# Fitting a minibinder to a bacterial sorting domain

The surface this binder covered was a stretch of beta strands with a loop beside it. The loop offered an exposed methionine and leucine, the strands added further nonpolar side chains, and arginines and lysines dotted the site with positive charge. It belonged to a bacterial secretion system C-terminal sorting domain-containing protein.

The target sequence, possibly one domain of that protein: MTVSKEVEKTDIPAVFAMDQNYPNPFNPSTNIRFSLPQASNVTLAVYDMLGRKVATLINGEQMNAAYHTVKFDASALASGMYIYRIEAGSFVSTKKMMLIK

The starting design, an 86-residue minibinder: EPAWKIFIKEYIKFLKENPDFDSEELAEDADDFLDFLKEIADDMPDDEEFNFLNDEEFEELYEEVRKAAKENVEEVIKVFRKILKR

Here is the predicted structure of the unmutated complex.
Amino acid sequence: MTVSKEVEKTDIPAVFAMDQNYPNPFNPSTNIRFSLPQASNVTLAVYDMLGRKVATLINGEQMNAAYHTVKFDASALASGMYIYRIEAGSFVSTKKMMLIK
Amino acid sequence: EPAWKIFIKEYIKFLKENPDFDSEELAEDADDFLDFLKEIADDMPDDEEFNFLNDEEFEELYEEVRKAAKENVEEVIKVFRKILKR
Repeated sequence: MTVSKEVEKTDIPAVFAMDQNYPNPFNPSTNIRFSLPQASNVTLAVYDMLGRKVATLINGEQMNAAYHTVKFDASALASGMYIYRIEAGSFVSTKKMMLIK
Repeated sequence: EPAWKIFIKEYIKFLKENPDFDSEELAEDADDFLDFLKEIADDMPDDEEFNFLNDEEFEELYEEVRKAAKENVEEVIKVFRKILKR
């Protein structure tokens, strides 16, 4: 089956977005879902409340147009609030999450 | 309570635990912290959790913090406590 001159979009997200992590609060693992309507270079990082980067979950990786889910394991981190920030081309989004061990 | 207040309260706590910051280290660390706050605020311009100052107010905050950092840790703490009262 060949699709010429057109891209099928039935499984492709309509917009860039990053969801609230699930579960939240979490212990010690959570999932971060984001959507890419087009192939993008993606960085996804976690910061503490002082602005220190404590994890890089995706580091400048070229990713296809799709819904993506990344598991974050915070076993090595102390309980508290963290933020996670995505950069996908020109799209940026930031959300907070609560680790309760 | 909004994320920006939590950021600032945690930074004040960090500064209190590190009263021996020399002026150069303090200025650099405080500048990095403000860059973090500004970057997040710019990323989320419609979200009051993160965006709590306009551009002019951020510029004033940078200036006040840089001046305070040349003095000592306590002066930097005073600047951030003033922001929390907003």

The binder's first helix lay against target M49, L50 and M81. Its second helix ran from target R52 across to R85 and V92, and the loop after it followed target S93 through K96. All structures and outcomes here were computed rather than measured, so real binding may differ.

## Charge pairs along the strands

Next to the running best, at this point the starting design, the D43S variant was predicted to bind far worse. Binder D43, on the second helix, had formed a salt bridge with target R85 and rested against target V92. Serine can hydrogen bond but carries no charge, so the lost pairing was a likely cause, although the variant could not be placed reliably on the target.

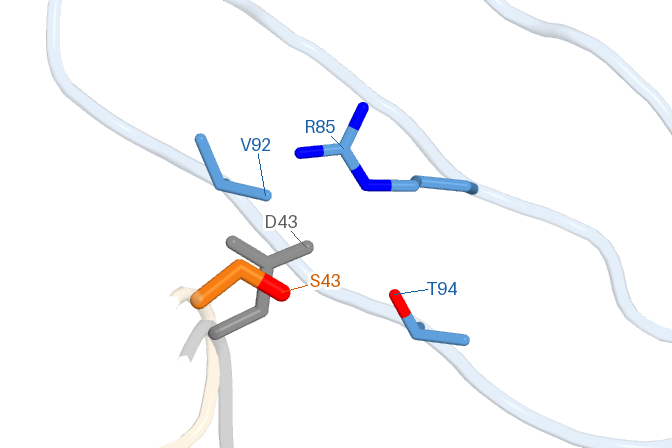
D43S beside target R85, V92 and T94, with the old side chain in gray, the new one in orange and target residues in blue. These views use one predicted model apiece and draw its polar contacts as dashes; the text follows the consensus of the predictions, so the two can differ.

For the D43Y variant, modelled binding also deteriorated sharply. Tyrosine put a bulky neutral ring where the small acid had met target R85. No dependable complex emerged, but the failure of both a small and a large neutral residue suggested that charge mattered here.

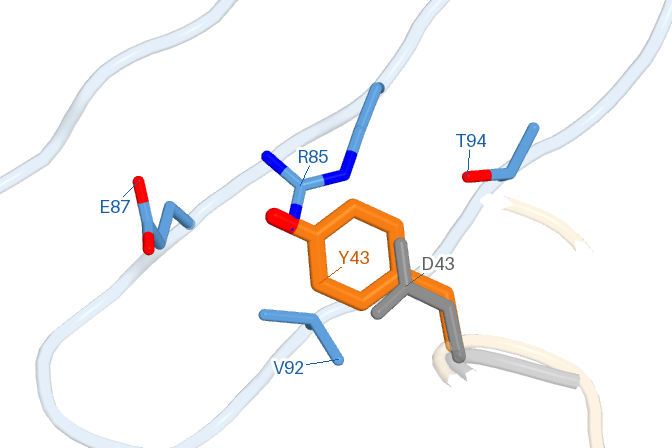
D43Y overlaid on the earlier design's pose, with target R85, E87, V92 and T94.

Against the target, E49Q made for a much worse predicted binder. E49, in the binder's loop, had paired with target K96. Glutamine keeps nearly the same shape while trading the acid for an amide, which pointed to the missing charge, though the variant's placement was too uncertain to inspect.

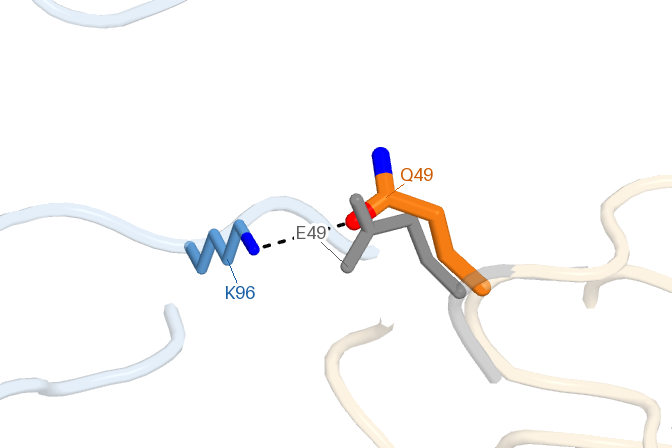
E49Q shown with target K96.

Our model estimated that E49L greatly diminished binding, and it found no clear docking arrangement. Leucine offers target K96 neither a charge nor a side-chain hydrogen bond. Like glutamine, it plausibly suffered from being unable to replace the salt bridge.

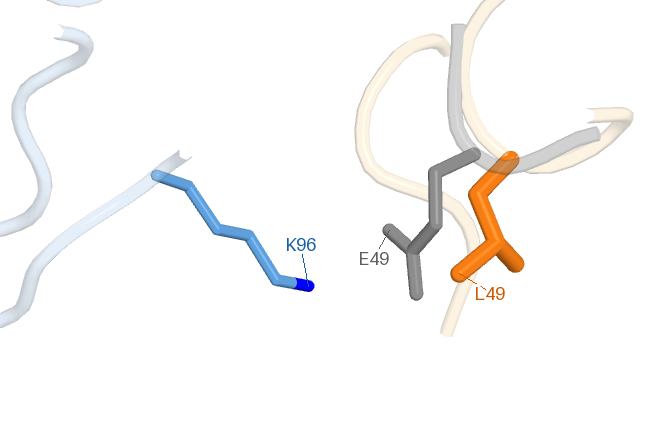
E49L superimposed on the earlier design's pose, with target K96.

## Nonpolar contacts from the binder's loop and first helix

With M44I in place, the binder was expected to bind less readily. Its loop methionine had lain along target S93 and T94. Isoleucine is also hydrophobic, but shorter and branched near the backbone, so it may have followed that strand less easily. The new complex was too uncertain to confirm this.

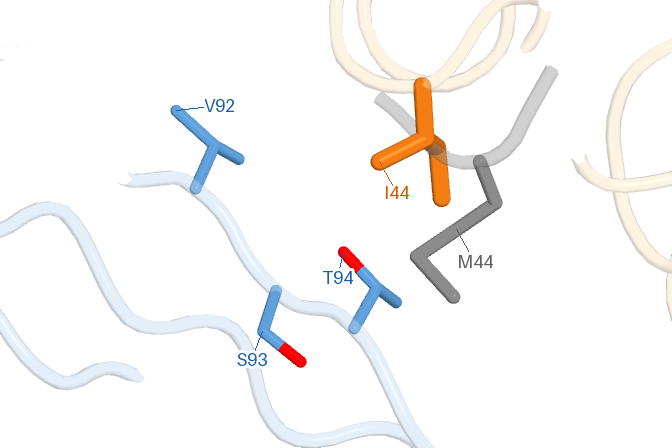
M44I near target V92, S93 and T94.

Compared with the running best, the F50T variant bound far worse in the prediction. Binder F50 had leaned from the loop onto target T94 and K95. A small polar threonine cannot supply the ring's broad surface, which may explain why the binder no longer had a well-defined position.

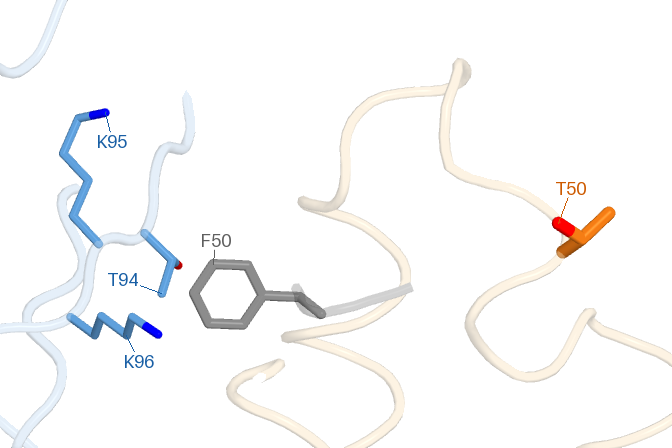
F50T laid onto the earlier design's pose, with target T94, K95 and K96.

For F14I, computed binding fell steeply. Binder F14, on the first helix, had joined its neighbor Y11 in covering target L50. The variant gave no trustworthy pose, but one reading was that hydrophobicity alone was insufficient without the ring's reach and flat face.

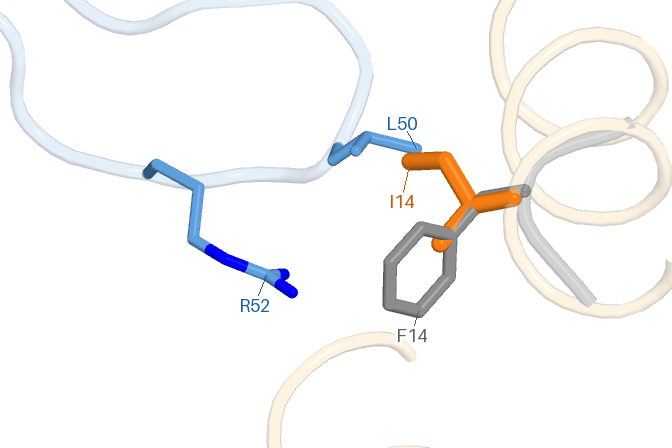
F14I overlaid on the earlier design's pose, with target L50 and R52.

## Along the second helix

E39M made for a far better predicted binder and became the running best. Binder E39 had both touched target R85 and formed a salt bridge with it. Methionine gave up the bridge, stayed against R85 and also reached target Y47. Meanwhile, binder D43 added packing against R85 and a hydrogen bond to target T94, while binder I40 lost contact with target I83.

Arginine has a nonpolar stem as well as a charged tip. With D43 already answering the charge, a flexible hydrophobic neighbor may have been more useful than a second acid.

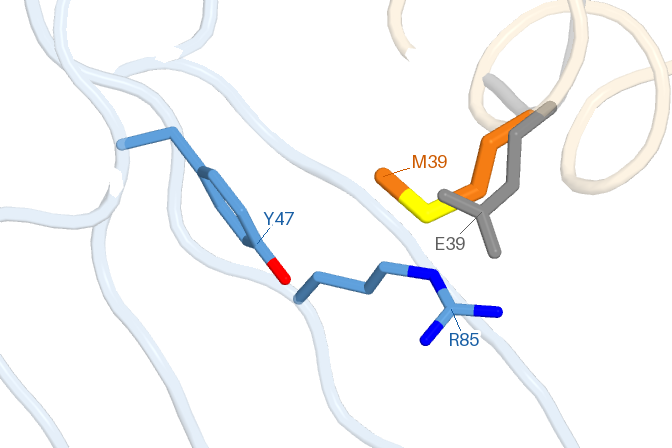
E39M with target Y47 and R85.

The model estimated that F36N, added to this new design, severely weakened binding. Binder F36 had spanned target Y47, G51 and I83, linking the target's loop and strands. Glycine leaves room for a ring to lie close, and a small polar asparagine probably left that space poorly filled. No reliable bound arrangement was found.

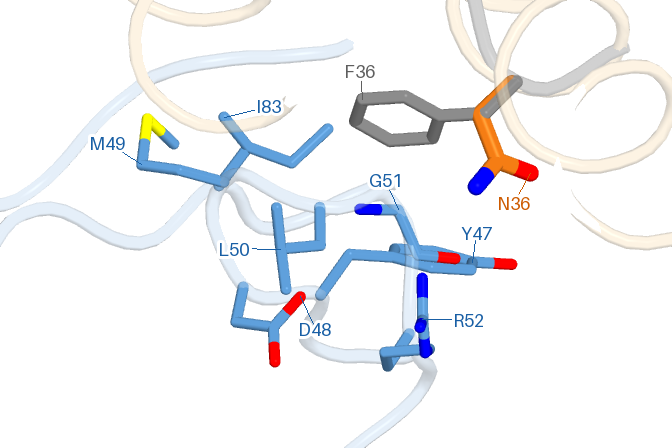
F36N on the earlier design's pose, with target Y47, the D48 to R52 loop and I83.

Given D43E, the binder was expected to bind more readily, and this edit was carried forward with E39M. Glutamate kept the aspartate's interactions: the salt bridge to target R85, packing against R85 and V92, and the hydrogen bond to T94.

The differences lay elsewhere. Binder F36 reached target L50, binder I40 returned to target I83 while leaving T94, and binder D47 paired with target K96. Binder I6 and M39 lost their respective contacts with target M81 and Y47. The longer acid may have let the helix settle differently while holding the same partners.

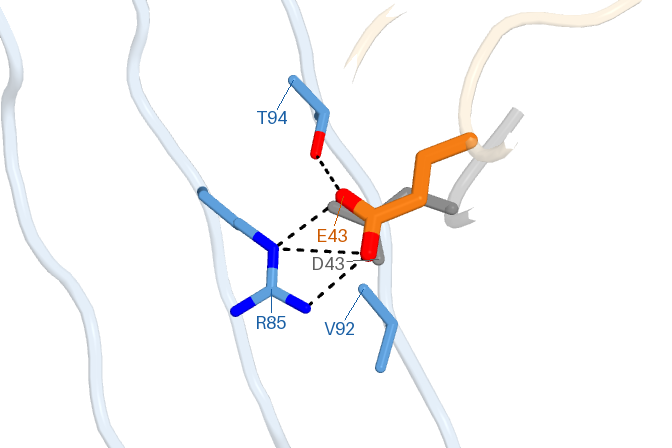
D43E beside target R85, V92 and T94.

Next to the running best, the A41R variant was predicted to bind better, so it too was kept. Neither alanine nor arginine at this second-helix position touched the target consistently, and the contacts did not explain the gain. An effect on the binder's own helix or surface charge was possible.

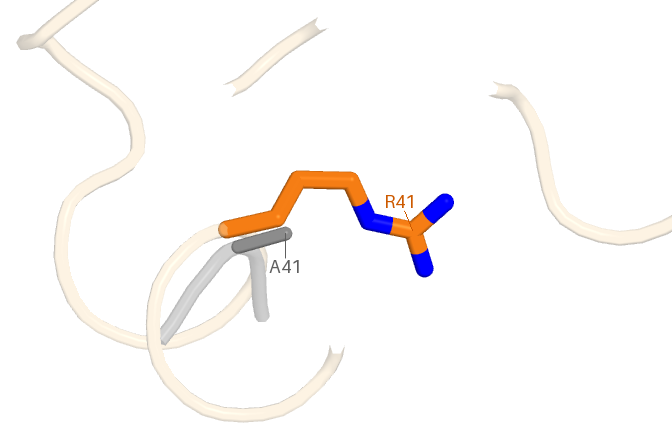
A41R on the binder, with no target residue near enough to draw.

For F36N, now tested alongside E39M, D43E and A41R, predicted binding again deteriorated badly, leaving the binder's placement unresolved. The ring had by then been touching target L50 as well as Y47, G51 and I83. Gains elsewhere apparently could not make up for removing this central hydrophobic contact.

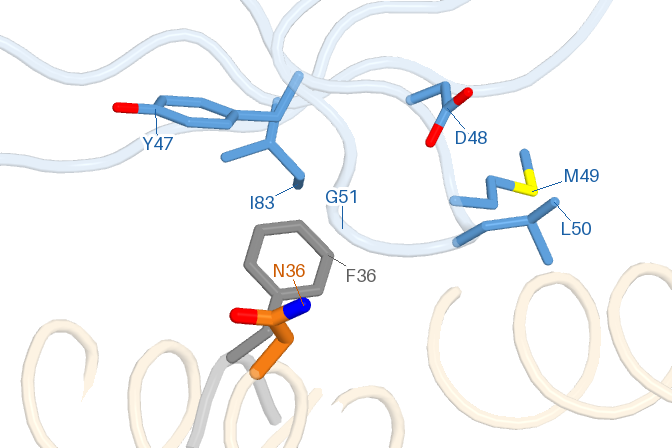
F36N among target Y47, D48, M49, L50, G51 and I83.

## The edges of the interface

Against the target, F50E made for a far worse binder in the model. In the running best, binder F50 only grazed target K96, and glutamate found no lasting partner despite that lysine's opposite charge. Binder M44 gained contact with K96, but binder A3 came away from target M81 and binder F36 from target Y47. These distant changes hinted that the loop influenced how the whole binder sat.

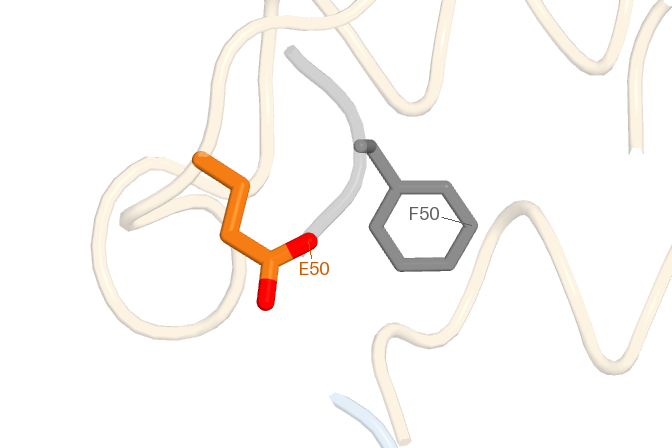
F50E with the old binder laid onto the new pose and no target residue within drawing range.

Our model estimated that D29L diminished binding. Binder D29, on the second helix, had formed a salt bridge with R52 in the target's loop, whereas leucine made no steady contact. Unlike E39M, this swap of an acid for a nonpolar residue seemingly gained nothing in return.

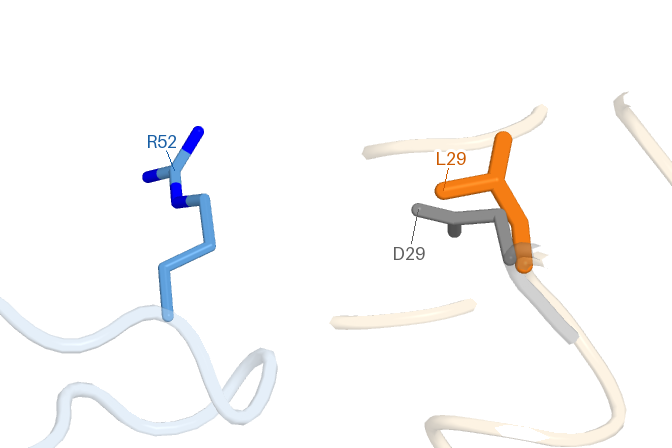
D29L shown with target R52.

Carrying F50L, the binder was expected to bind much less readily. Leucine kept the position hydrophobic but lost the ring's glancing contact with target K96. So small a change did not explain so large a drop. Together with the threonine and glutamate results, it suggested that the ring might help shape the binder's own loop.

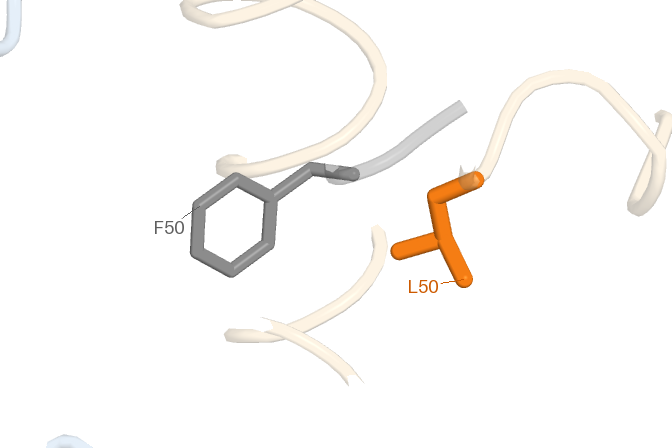
F50L with the old binder superimposed on the new pose and no target residue close enough to show.

## From the second helix into the loop

Relative to the running best, the E43L variant was computed to bind far worse, with no convincing docked position. Leucine could make neither the glutamate's salt bridge to target R85 nor its hydrogen bond to target T94. As with serine and tyrosine, the likeliest lesson was that this position needed an acid.

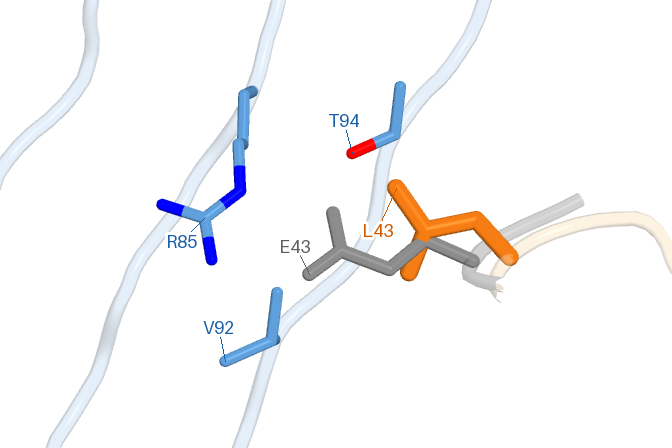
E43L overlaid on the earlier design's pose, with target R85, V92 and T94.

For the M44F variant, predicted binding dropped heavily. Binder M44 had been lying against target T94 and K95, and the model could not settle where the edited binder belonged. A rigid ring, like the branched isoleucine before it, may have fitted this strand less well than a slender, flexible chain.

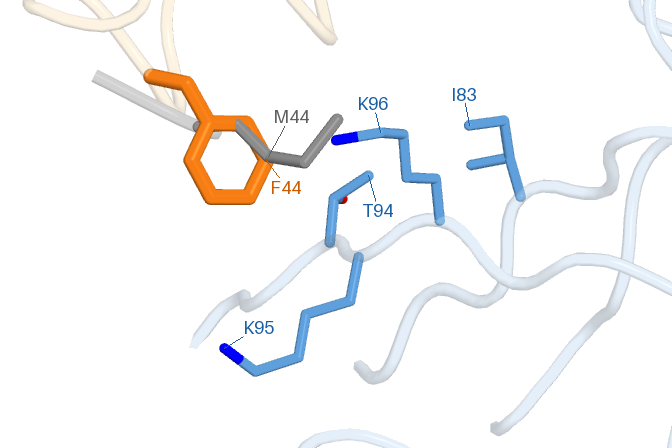
M44F on the earlier design's pose, with target I83, T94, K95 and K96.

E49D made for a binder of about the same predicted strength, and the running best stayed as it was. Binder E49 had by then only brushed target K96, while aspartate formed a salt bridge with it. The bridge brought no clear benefit, but tolerance of another acid fitted the idea that glutamine and leucine had suffered from losing the charge.

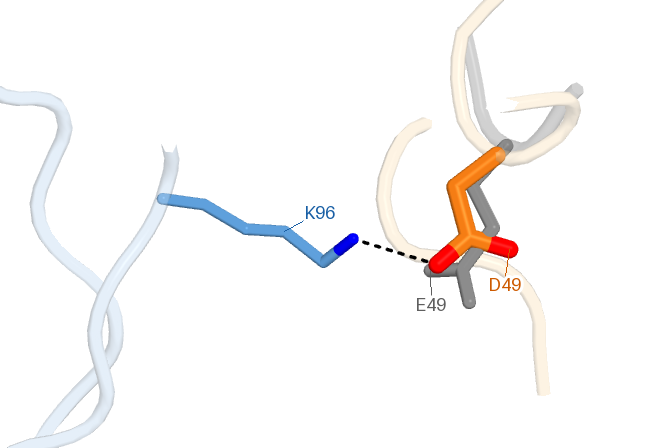
E49D shown with target K96.

## What this surface asks of a binder

The best design overall carried E39M, A41R and D43E. It was predicted to bind far better than the start, and its interface was modelled with confidence.

Its sequence: EPAWKIFIKEYIKFLKENPDFDSEELAEDADDFLDFLKMIRDEMPDDEEFNFLNDEEFEELYEEVRKAAKENVEEVIKVFRKILKR

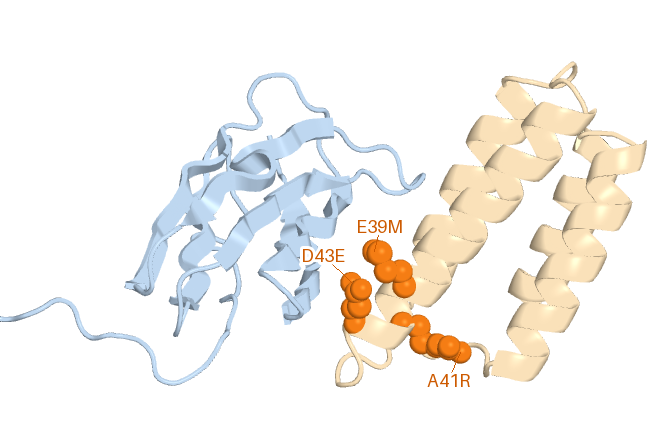
The whole final complex, with the target in pale blue, the binder in pale orange and side chains that differ from the start as orange spheres.

The predictions favored a broad, largely aromatic cover over the target's loop and adjoining strands. Binder F7 covered target M49, M81 and I83, while binder Y11, F14 and F33 gathered around target L50. Binder F36 bridged target Y47, L50, G51 and I83, with binder I40 also on I83. Of these, only F14 and F36 were edited, and both did far better as rings.

Around target R85, the favored pairing was a flexible nonpolar residue at binder position 39 and an acid at 43, preferably glutamate. The model also preferred an acid at binder 29 facing target R52, and either acid at binder 49 near target K96, which binder D47 also engaged. Methionine suited binder 44 along the target strand, and binder R41 and F50 were favored despite little or no direct contact.

The predictions argued against neutralizing binder positions 29, 43 or 49, putting a branched or aromatic side chain at 44, and replacing the rings at 14, 36 or 50 with smaller residues. The one salt bridge they favored giving up was at binder 39, where a neighboring acid already served the same target arginine.